Side-chain preferences of a minibinder against a STAS/SEC14 domain-containing protein

The surface covered by the binder lies mostly near the C-terminal end of the target sequence, where a helix, its flanking loops and nearby strands form a partly nonpolar patch accompanied by several basic side chains. The target is a STAS/SEC14 domain-containing protein from Sphingomonadaceae, and the binder is a 63-residue minibinder that meets it with two helices. All structures and binding outcomes described here come from computation, not from experiment.

Target sequence: MIELKIDEPTGIIKAVGTGRWSIADVDAFFDKLEPIVANFRASGRPIRFLSDVTGADIQSPEVEARINAHSLQLHQPGDRSAVVVKNILHKAHARDAAVSPQAALFCSYSAAQTWLLAHDYKISA

Starting binder sequence: MSIEELSEEEKEELRKKIRIEMGDIAEVLKEAIATGGKTLDEEEFEIMAKRFLRLMRLYKRLN

Predicted complex (target, then binder):
């Protein structure tokens, strides 16, 4: 299962993925995501995406390839995508399989969130 | 946060979470260094580094 929401206070687009996914699950998720991203771009809002997949299994190669294809098509320069994985072994797998190659990989949700929030943050001197 | 209110089991869970988060942040900072600052601008680098320092201070209090 893959859920999608916008965290309105931060403008971060959030997903929570659990279990094992079909091609149809992935396609349905990106069908929902695409108009949200299009609306953000039309409004001049930055794309900051946070995927929590700590509850997900390692997906089949076919599902991984499908996610990669959608992600590459949707990605633009300046977008930031963070993927939070269960542990270091899942992180190594994601890196080796080149799953979401435009995304930064984290084992800590807090680190991923800090990185996304830092993107447009400015500190006055 | 009141460290005195945590059991030893709770402290150990917090130590693990801090180590994992510090590791992730270190990796982000390392990549920025390796790319000559292409992955983080100066302000972003400072934010990540300050978070790392806050975690280190908390970690010391747990030991």
């Amino acid at each position: 299962m893959i859920e999608l929401k916008i965290d309105e206070p931060t403008g971060i687009i959030k997903a929570v993925g659990t279990g094992r996914w079909s091609i149809a699950d992935v396609d349905a998720f990106f069908d929902k995501l695409e108009p949200i991203v299009a609306n953000f771009r039309a409004s001049g809002r930055p794309i900051r995406f946070l995927s929590d997949v700590t509850g997900a299994d390692i997906q089949s190669p076919e599902v991984e390839a499908r996610i990669n294809a959608h992600s590459l098509q949707l990605h633009q320069p300046g977008d930031r995508s963070a993927v939070v994985v269960k542990n270091i072994l899942h992180k190594a797998h994601a890196r080796d399989a080149a799953v979401s190659p435009q995304a930064a990989l984290f084992c800590s949700y807090s680190a991923a969130q800090t990185w996304l929030l830092a993107h447009d943050y400015k500190i006055s001197a | 946060m009141s460290i005195e209110e945590l059991s030893e089991e709770e402290k150990e869970e917090l130590r693990k979470k801090i180590r994992i988060e510090m590791g992730d942040i270190a990796e982000v900072l390392k990549e920025a260094i390796a790319t000559g600052g292409k992955t983080l601008d100066e302000e972003e680098f400072e934010i990540m580094a300050k978070r790392f320092l806050r975690l280190m201070r908390l970690y010391k209090r747990l030991n």

On the binder's first helix, I20 lies against target C107 and S108, E21 against target S108, S110 and A111, and V28 against target F106. Binder D24 hydrogen-bonds to the backbone of target C107 and S108 and forms a salt bridge with target K91, while binder E27 pairs with target K91 and R95. In the connecting loop, the backbone of binder T39 hydrogen-bonds to target R80. On the second helix, E44 forms a salt bridge with that arginine and a hydrogen bond with target H119, I47 rests on target A118, M48 on target T114 and W115, and R51 on target T114. Each mutant is made from, and compared with, the best design so far, called the template.

The I47V mutant is predicted to bind more tightly than the starting design and becomes the template. Valine keeps the branched, nonpolar character of isoleucine with one carbon fewer, and it still rests on target A118. The smaller side chain may fit more comfortably against the target helix, although the unchanged contact does not explain the gain.

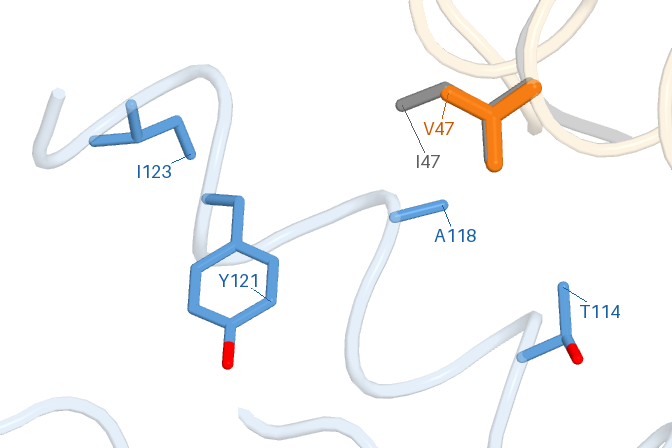
Binder edit I47V, with the old side chain in gray, the new one in orange, and target T114, A118, Y121 and I123 in blue. In every panel, a dashed line is a polar contact in that particular model; the text counts only contacts that most of the models share.

With I25P/E44R/V47G, the binder is predicted to bind far more weakly, and it can no longer be placed reliably on the target. In the template, I25 only grazes target A111, E44 pairs with target R80, and V47 covers target A118. Proline and glycine both tend to destabilize helices, and arginine would face a like charge. Any of these could be responsible, and none is kept.

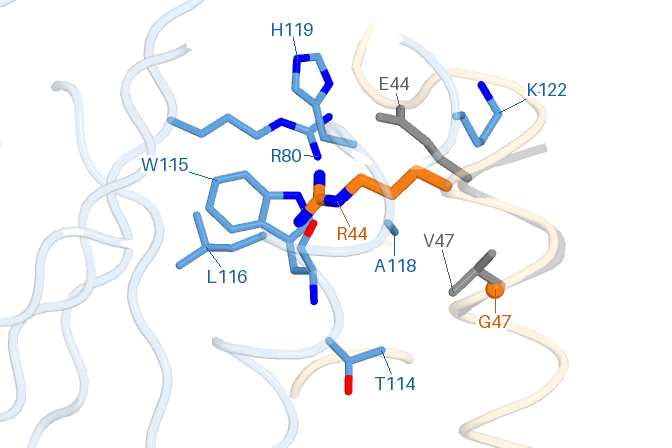
E44R and V47G, laid onto the template's pose, near target R80, W115, A118 and H119.

E43H, on the second helix, gives a mutant predicted to bind more tightly. The glutamate forms a salt bridge with target K122, whereas histidine lies against target H119 and I123 and hydrogen-bonds to the backbone of target Y121. Binder E46 and V47 also gain contact with target I123. A ring that can both pack and hydrogen-bond seems to suit this stretch better than the ion pair, and H43 joins V47 in the template.

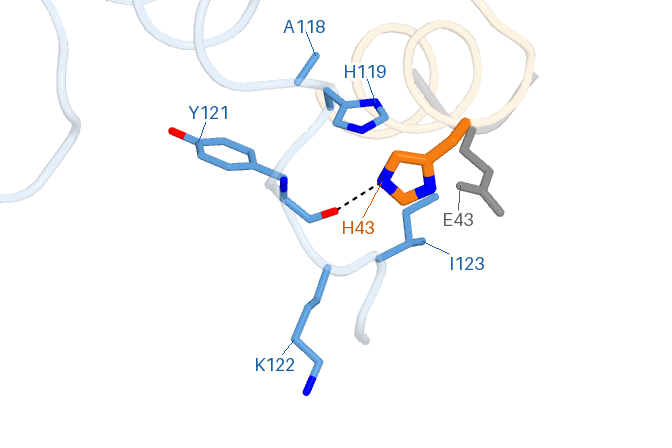
E43H beside target H119, Y121, K122 and I123.

Predicted binding is essentially unchanged by S7T/E12K/E46A, so the template stays. Binder positions 7 and 12 make no lasting target contact before or after, and alanine gives up the contact of E46 with target I123. Binder H43 loses its contact with target H119 and its bond to target Y121, while binder E44 gains a hydrogen bond to H119. These changes may offset one another or simply matter little.

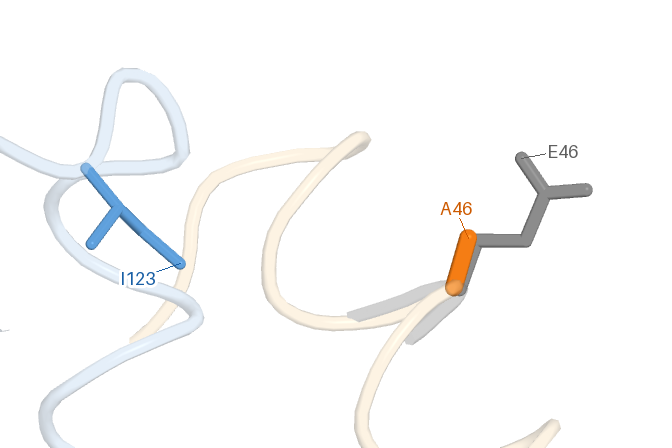
E46A beside target I123.

The E21L/I25V/E44D mutant is predicted to bind far more weakly and yields no dependable model of the complex. Leucine cannot make the hydrogen bond that template E21 forms with target S110, valine trims a side chain that scarcely reaches target A111, and aspartate shortens the acid paired with target R80. This mutant alone cannot apportion the loss.

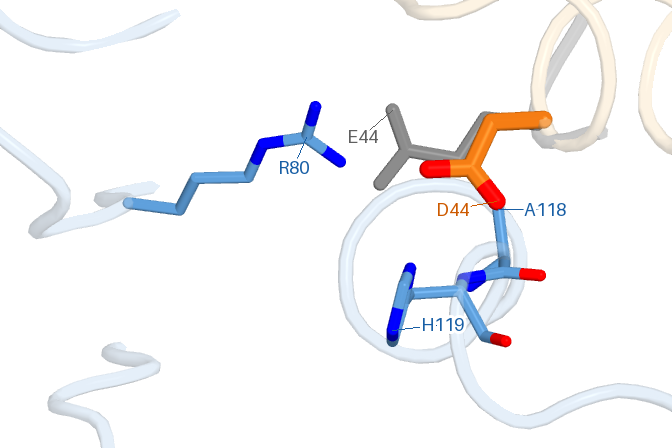
E44D, superimposed on the template's pose, with target R80, A118 and H119.

Carrying H43I alone, the binder is predicted to bind far more weakly, and its position on the target becomes uncertain. Isoleucine offers nonpolar bulk, but it lacks the flat ring that lies against target H119 and I123, and its side chain cannot hydrogen-bond to the backbone of target Y121. Hydrophobicity by itself appears insufficient here.

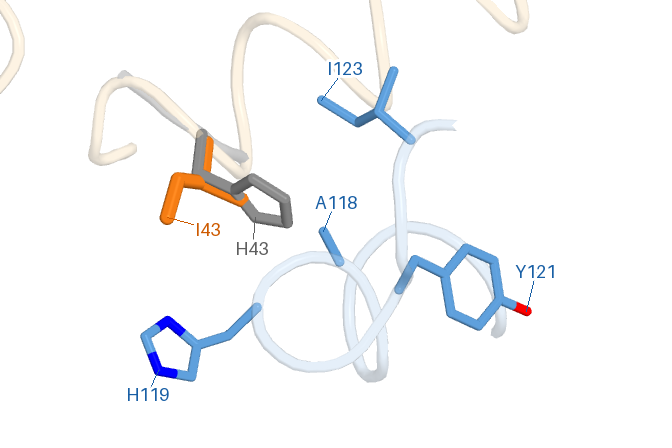
H43I, laid onto the template's pose, among target A118, H119, Y121 and I123.

For E21Q/T39S/H43E, the prediction is much weaker binding, with no well-defined bound arrangement. Glutamine removes the charge beside target S110, serine removes a methyl group from the loop residue whose backbone bonds to target R80, and glutamate undoes the earlier histidine edit. That reversal plausibly contributes, but earlier designs dock with E43, so it is unlikely to be the whole cause.

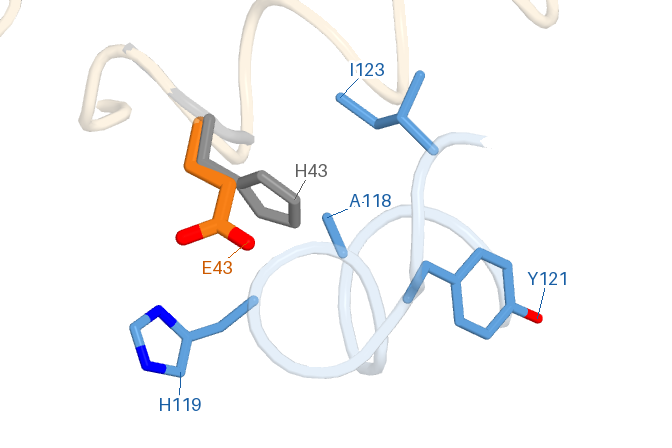
H43E, superimposed on the template's pose, with target A118, H119, Y121 and I123.

H43E/V47I/K50R is predicted to bind more weakly than the template. It restores two starting residues, and the second helix loses its contacts with target I123 at binder positions 43, 46, 47 and 50. Binder E21 and R51 also lose their hydrogen bonds to target S110. A new salt bridge from binder D41 to target K122 apparently does not compensate, and the template keeps H43 and V47.

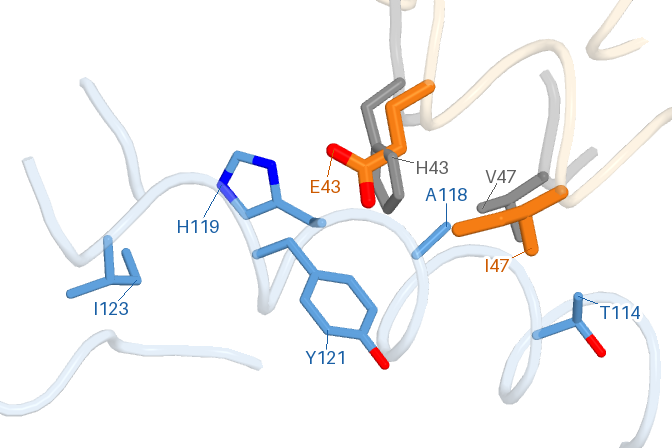
V47I and H43E opposite target T114, A118, H119, Y121 and I123.

The combination E44R/K50L/R51K is predicted to bind far more weakly. Binder R44 puts a positive charge next to target R80 where the template has a salt bridge, and the bonds from binder T39 to target R80 and from binder H43 to target Y121 disappear. Binder L50 makes no stable contact, while K51 keeps the bond to target S110 and adds one to target T114. Charge repulsion is the likeliest cause, though it is not tested separately.

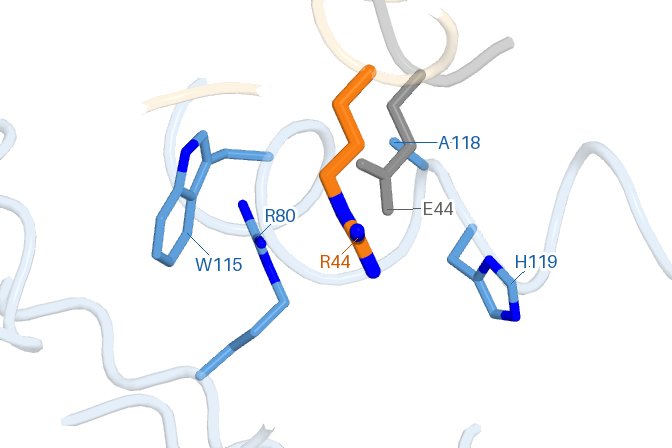
E44R with target R80, W115, A118 and H119.

On its own, E44D leaves the binder predicted to bind far more weakly. Aspartate still pairs with target R80, still touches target A118 and H119, and even adds hydrogen bonds to H119. Only the bond from the binder T39 backbone to target R80 is lost, so the contacts poorly explain the size of the effect. Perhaps the shorter acid reaches its partners at some cost to the surrounding fit.

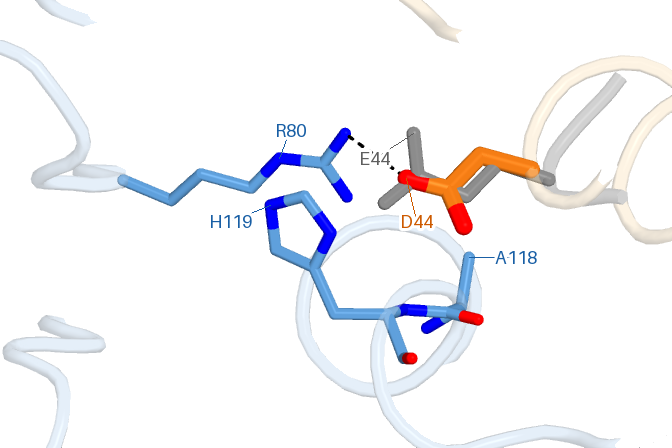
E44D beside target R80, A118 and H119.

The M48F mutant is expected to bind far more weakly. Phenylalanine meets target T114 and W115, as methionine does, but on the other binder helix E21 loses its packing against target S110 and A111. This suggests that the rigid ring disturbs the seating of the binder where flexible methionine can adapt.

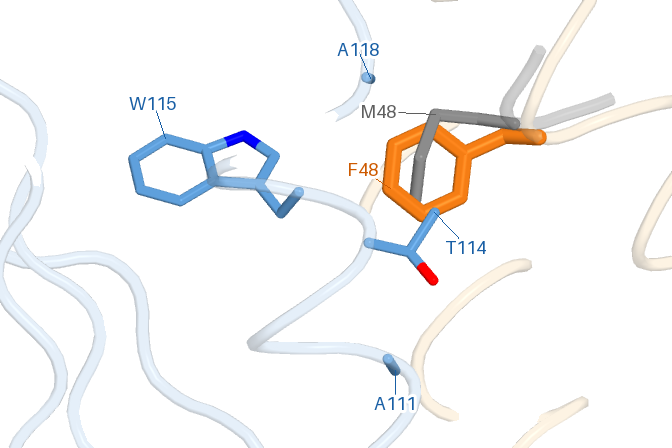
M48F against target A111, T114, W115 and A118.

With E21M, the binder is predicted to bind more weakly. The glutamate lies against target S108, S110 and A111 and hydrogen-bonds to S110, whereas methionine finds no steady partner and the binder shifts. Binder I20 leaves target C107 and S108, and binder D24 loses its salt bridge with target K91 while gaining hydrogen bonds to target S108 and S110. E21 therefore seems to help hold the first helix in register, and it is retained.

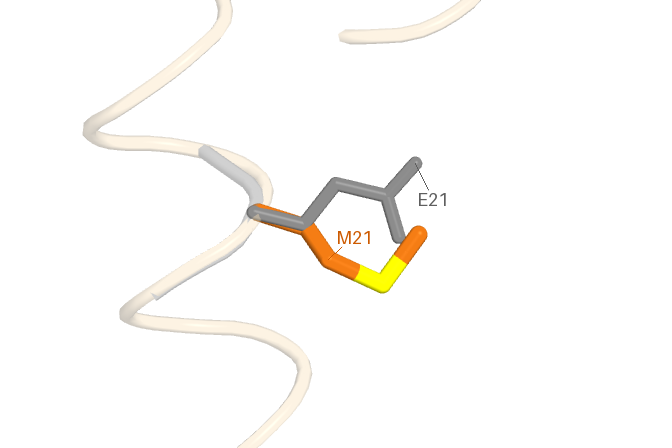
E21M, with the old binder laid onto the new pose and no target residue near enough to be drawn.

G23A/D41T/E46A is predicted to bind more tightly, and all three edits enter the template. Neither alanine contacts the target steadily, and loop position 41 moves from brushing target H119 to brushing target D120. Binder H43 and E44 now lie against D120, with E44 hydrogen-bonding to its backbone. In exchange, binder H43 loses its contact with target H119 and its bond to target Y121, and the bond from binder T39 to target R80 goes, so none of these appears essential. Alanine favors helices, especially in place of glycine, and may steady the binder, but no single edit can be credited.

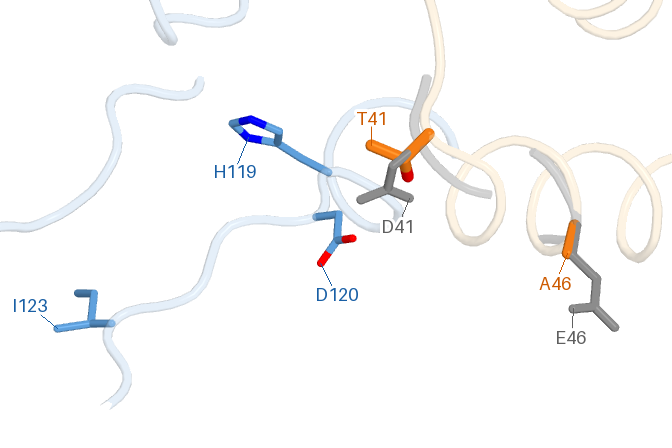
D41T and E46A with target H119, D120 and I123.

The E27F/L40Y/M48R mutant is predicted to bind far more weakly, and no trustworthy complex emerges. Phenylalanine cannot form the salt bridges of E27 with target K91 and R95, tyrosine enlarges a loop residue close to target R80 and W115, and arginine brings charge to the site where methionine covers target T114 and W115. Each is a plausible liability.

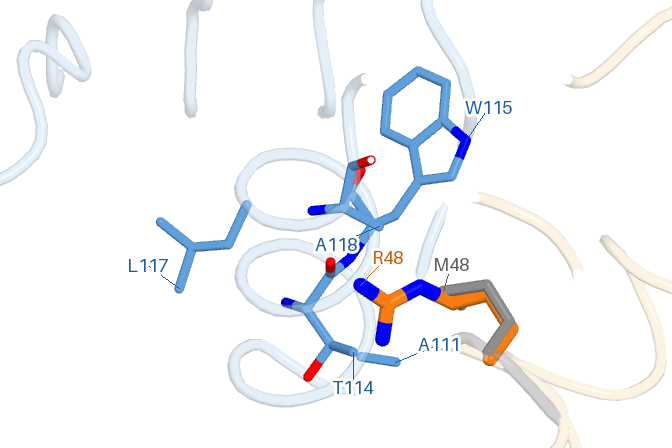
M48R, laid onto the template's pose, near target A111, T114, W115 and A118.

L40D produces a binder predicted to bind far more weakly. The leucine only skims target R80 and W115, and aspartate makes no lasting contact. Yet binder H43 and E44 both lose their hold on target D120, while binder V28 gains contact with target W115. The leucine may help position the loop and the start of the second helix, a role that a small charged residue would fill poorly.

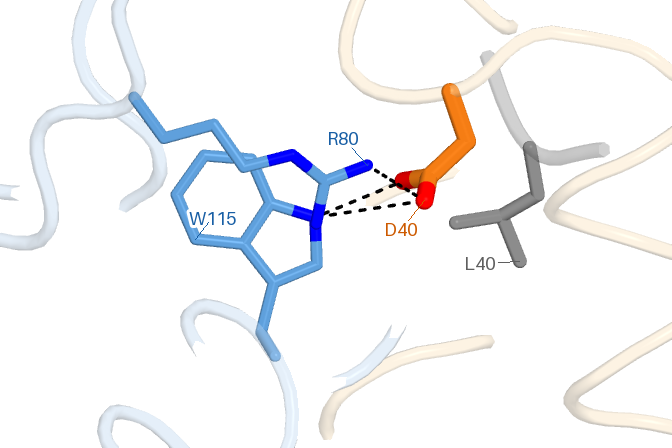
L40D near target R80 and W115.

The I3V mutant is predicted to bind about as tightly as the template and is not adopted. Neither side chain engages the target from this loop near the binder's N-terminus, which is consistent with the neutral result.

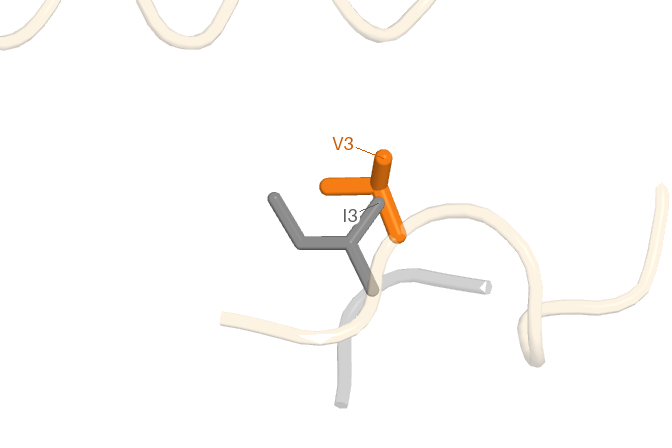
I3V, with no target residue near enough to be drawn.

The best design overall is G23A/D41T/E43H/E46A/I47V. It is predicted to bind far more tightly than the starting design, and its interface is modelled with confidence.

Final binder sequence: MSIEELSEEEKEELRKKIRIEMADIAEVLKEAIATGGKTLTEHEFAVMAKRFLRLMRLYKRLN

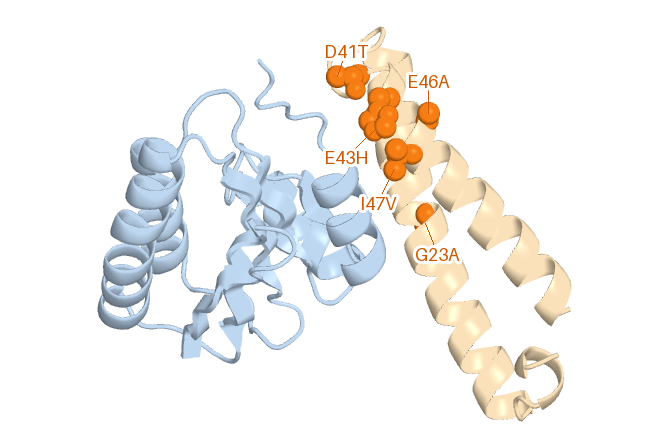
The final complex, with the target in pale blue, the binder in pale orange, and side chains that differ from the start as orange spheres.

The predictions favor a binder that meets the target's basic residues with acids and covers the nonpolar patch with side chains of moderate size. On the first helix, this means D24 and E27 facing target K91, with E27 also reaching target R95, a glutamate at position 21 beside target S110, and nonpolar I20 and V28 against target C107 and F106, respectively. Of these binder positions, only 21 is tested by a single edit. On the second helix, the predictions favor histidine at 43 by the target loop around D120, glutamate at 44 for target R80, valine at 47 on target A118, and flexible methionine at 48 against target T114 and W115, with R51 supplying a hydrogen bond to target S110. Leucine at binder position 40 is worth keeping despite its slight contact. The predictions disfavor methionine at 21, aspartate at 40 or 44, isoleucine at 43 and phenylalanine at 48. On the less direct evidence of combined edits, they also argue against a positive charge facing target R80 and against introducing proline or glycine into the contacting helices.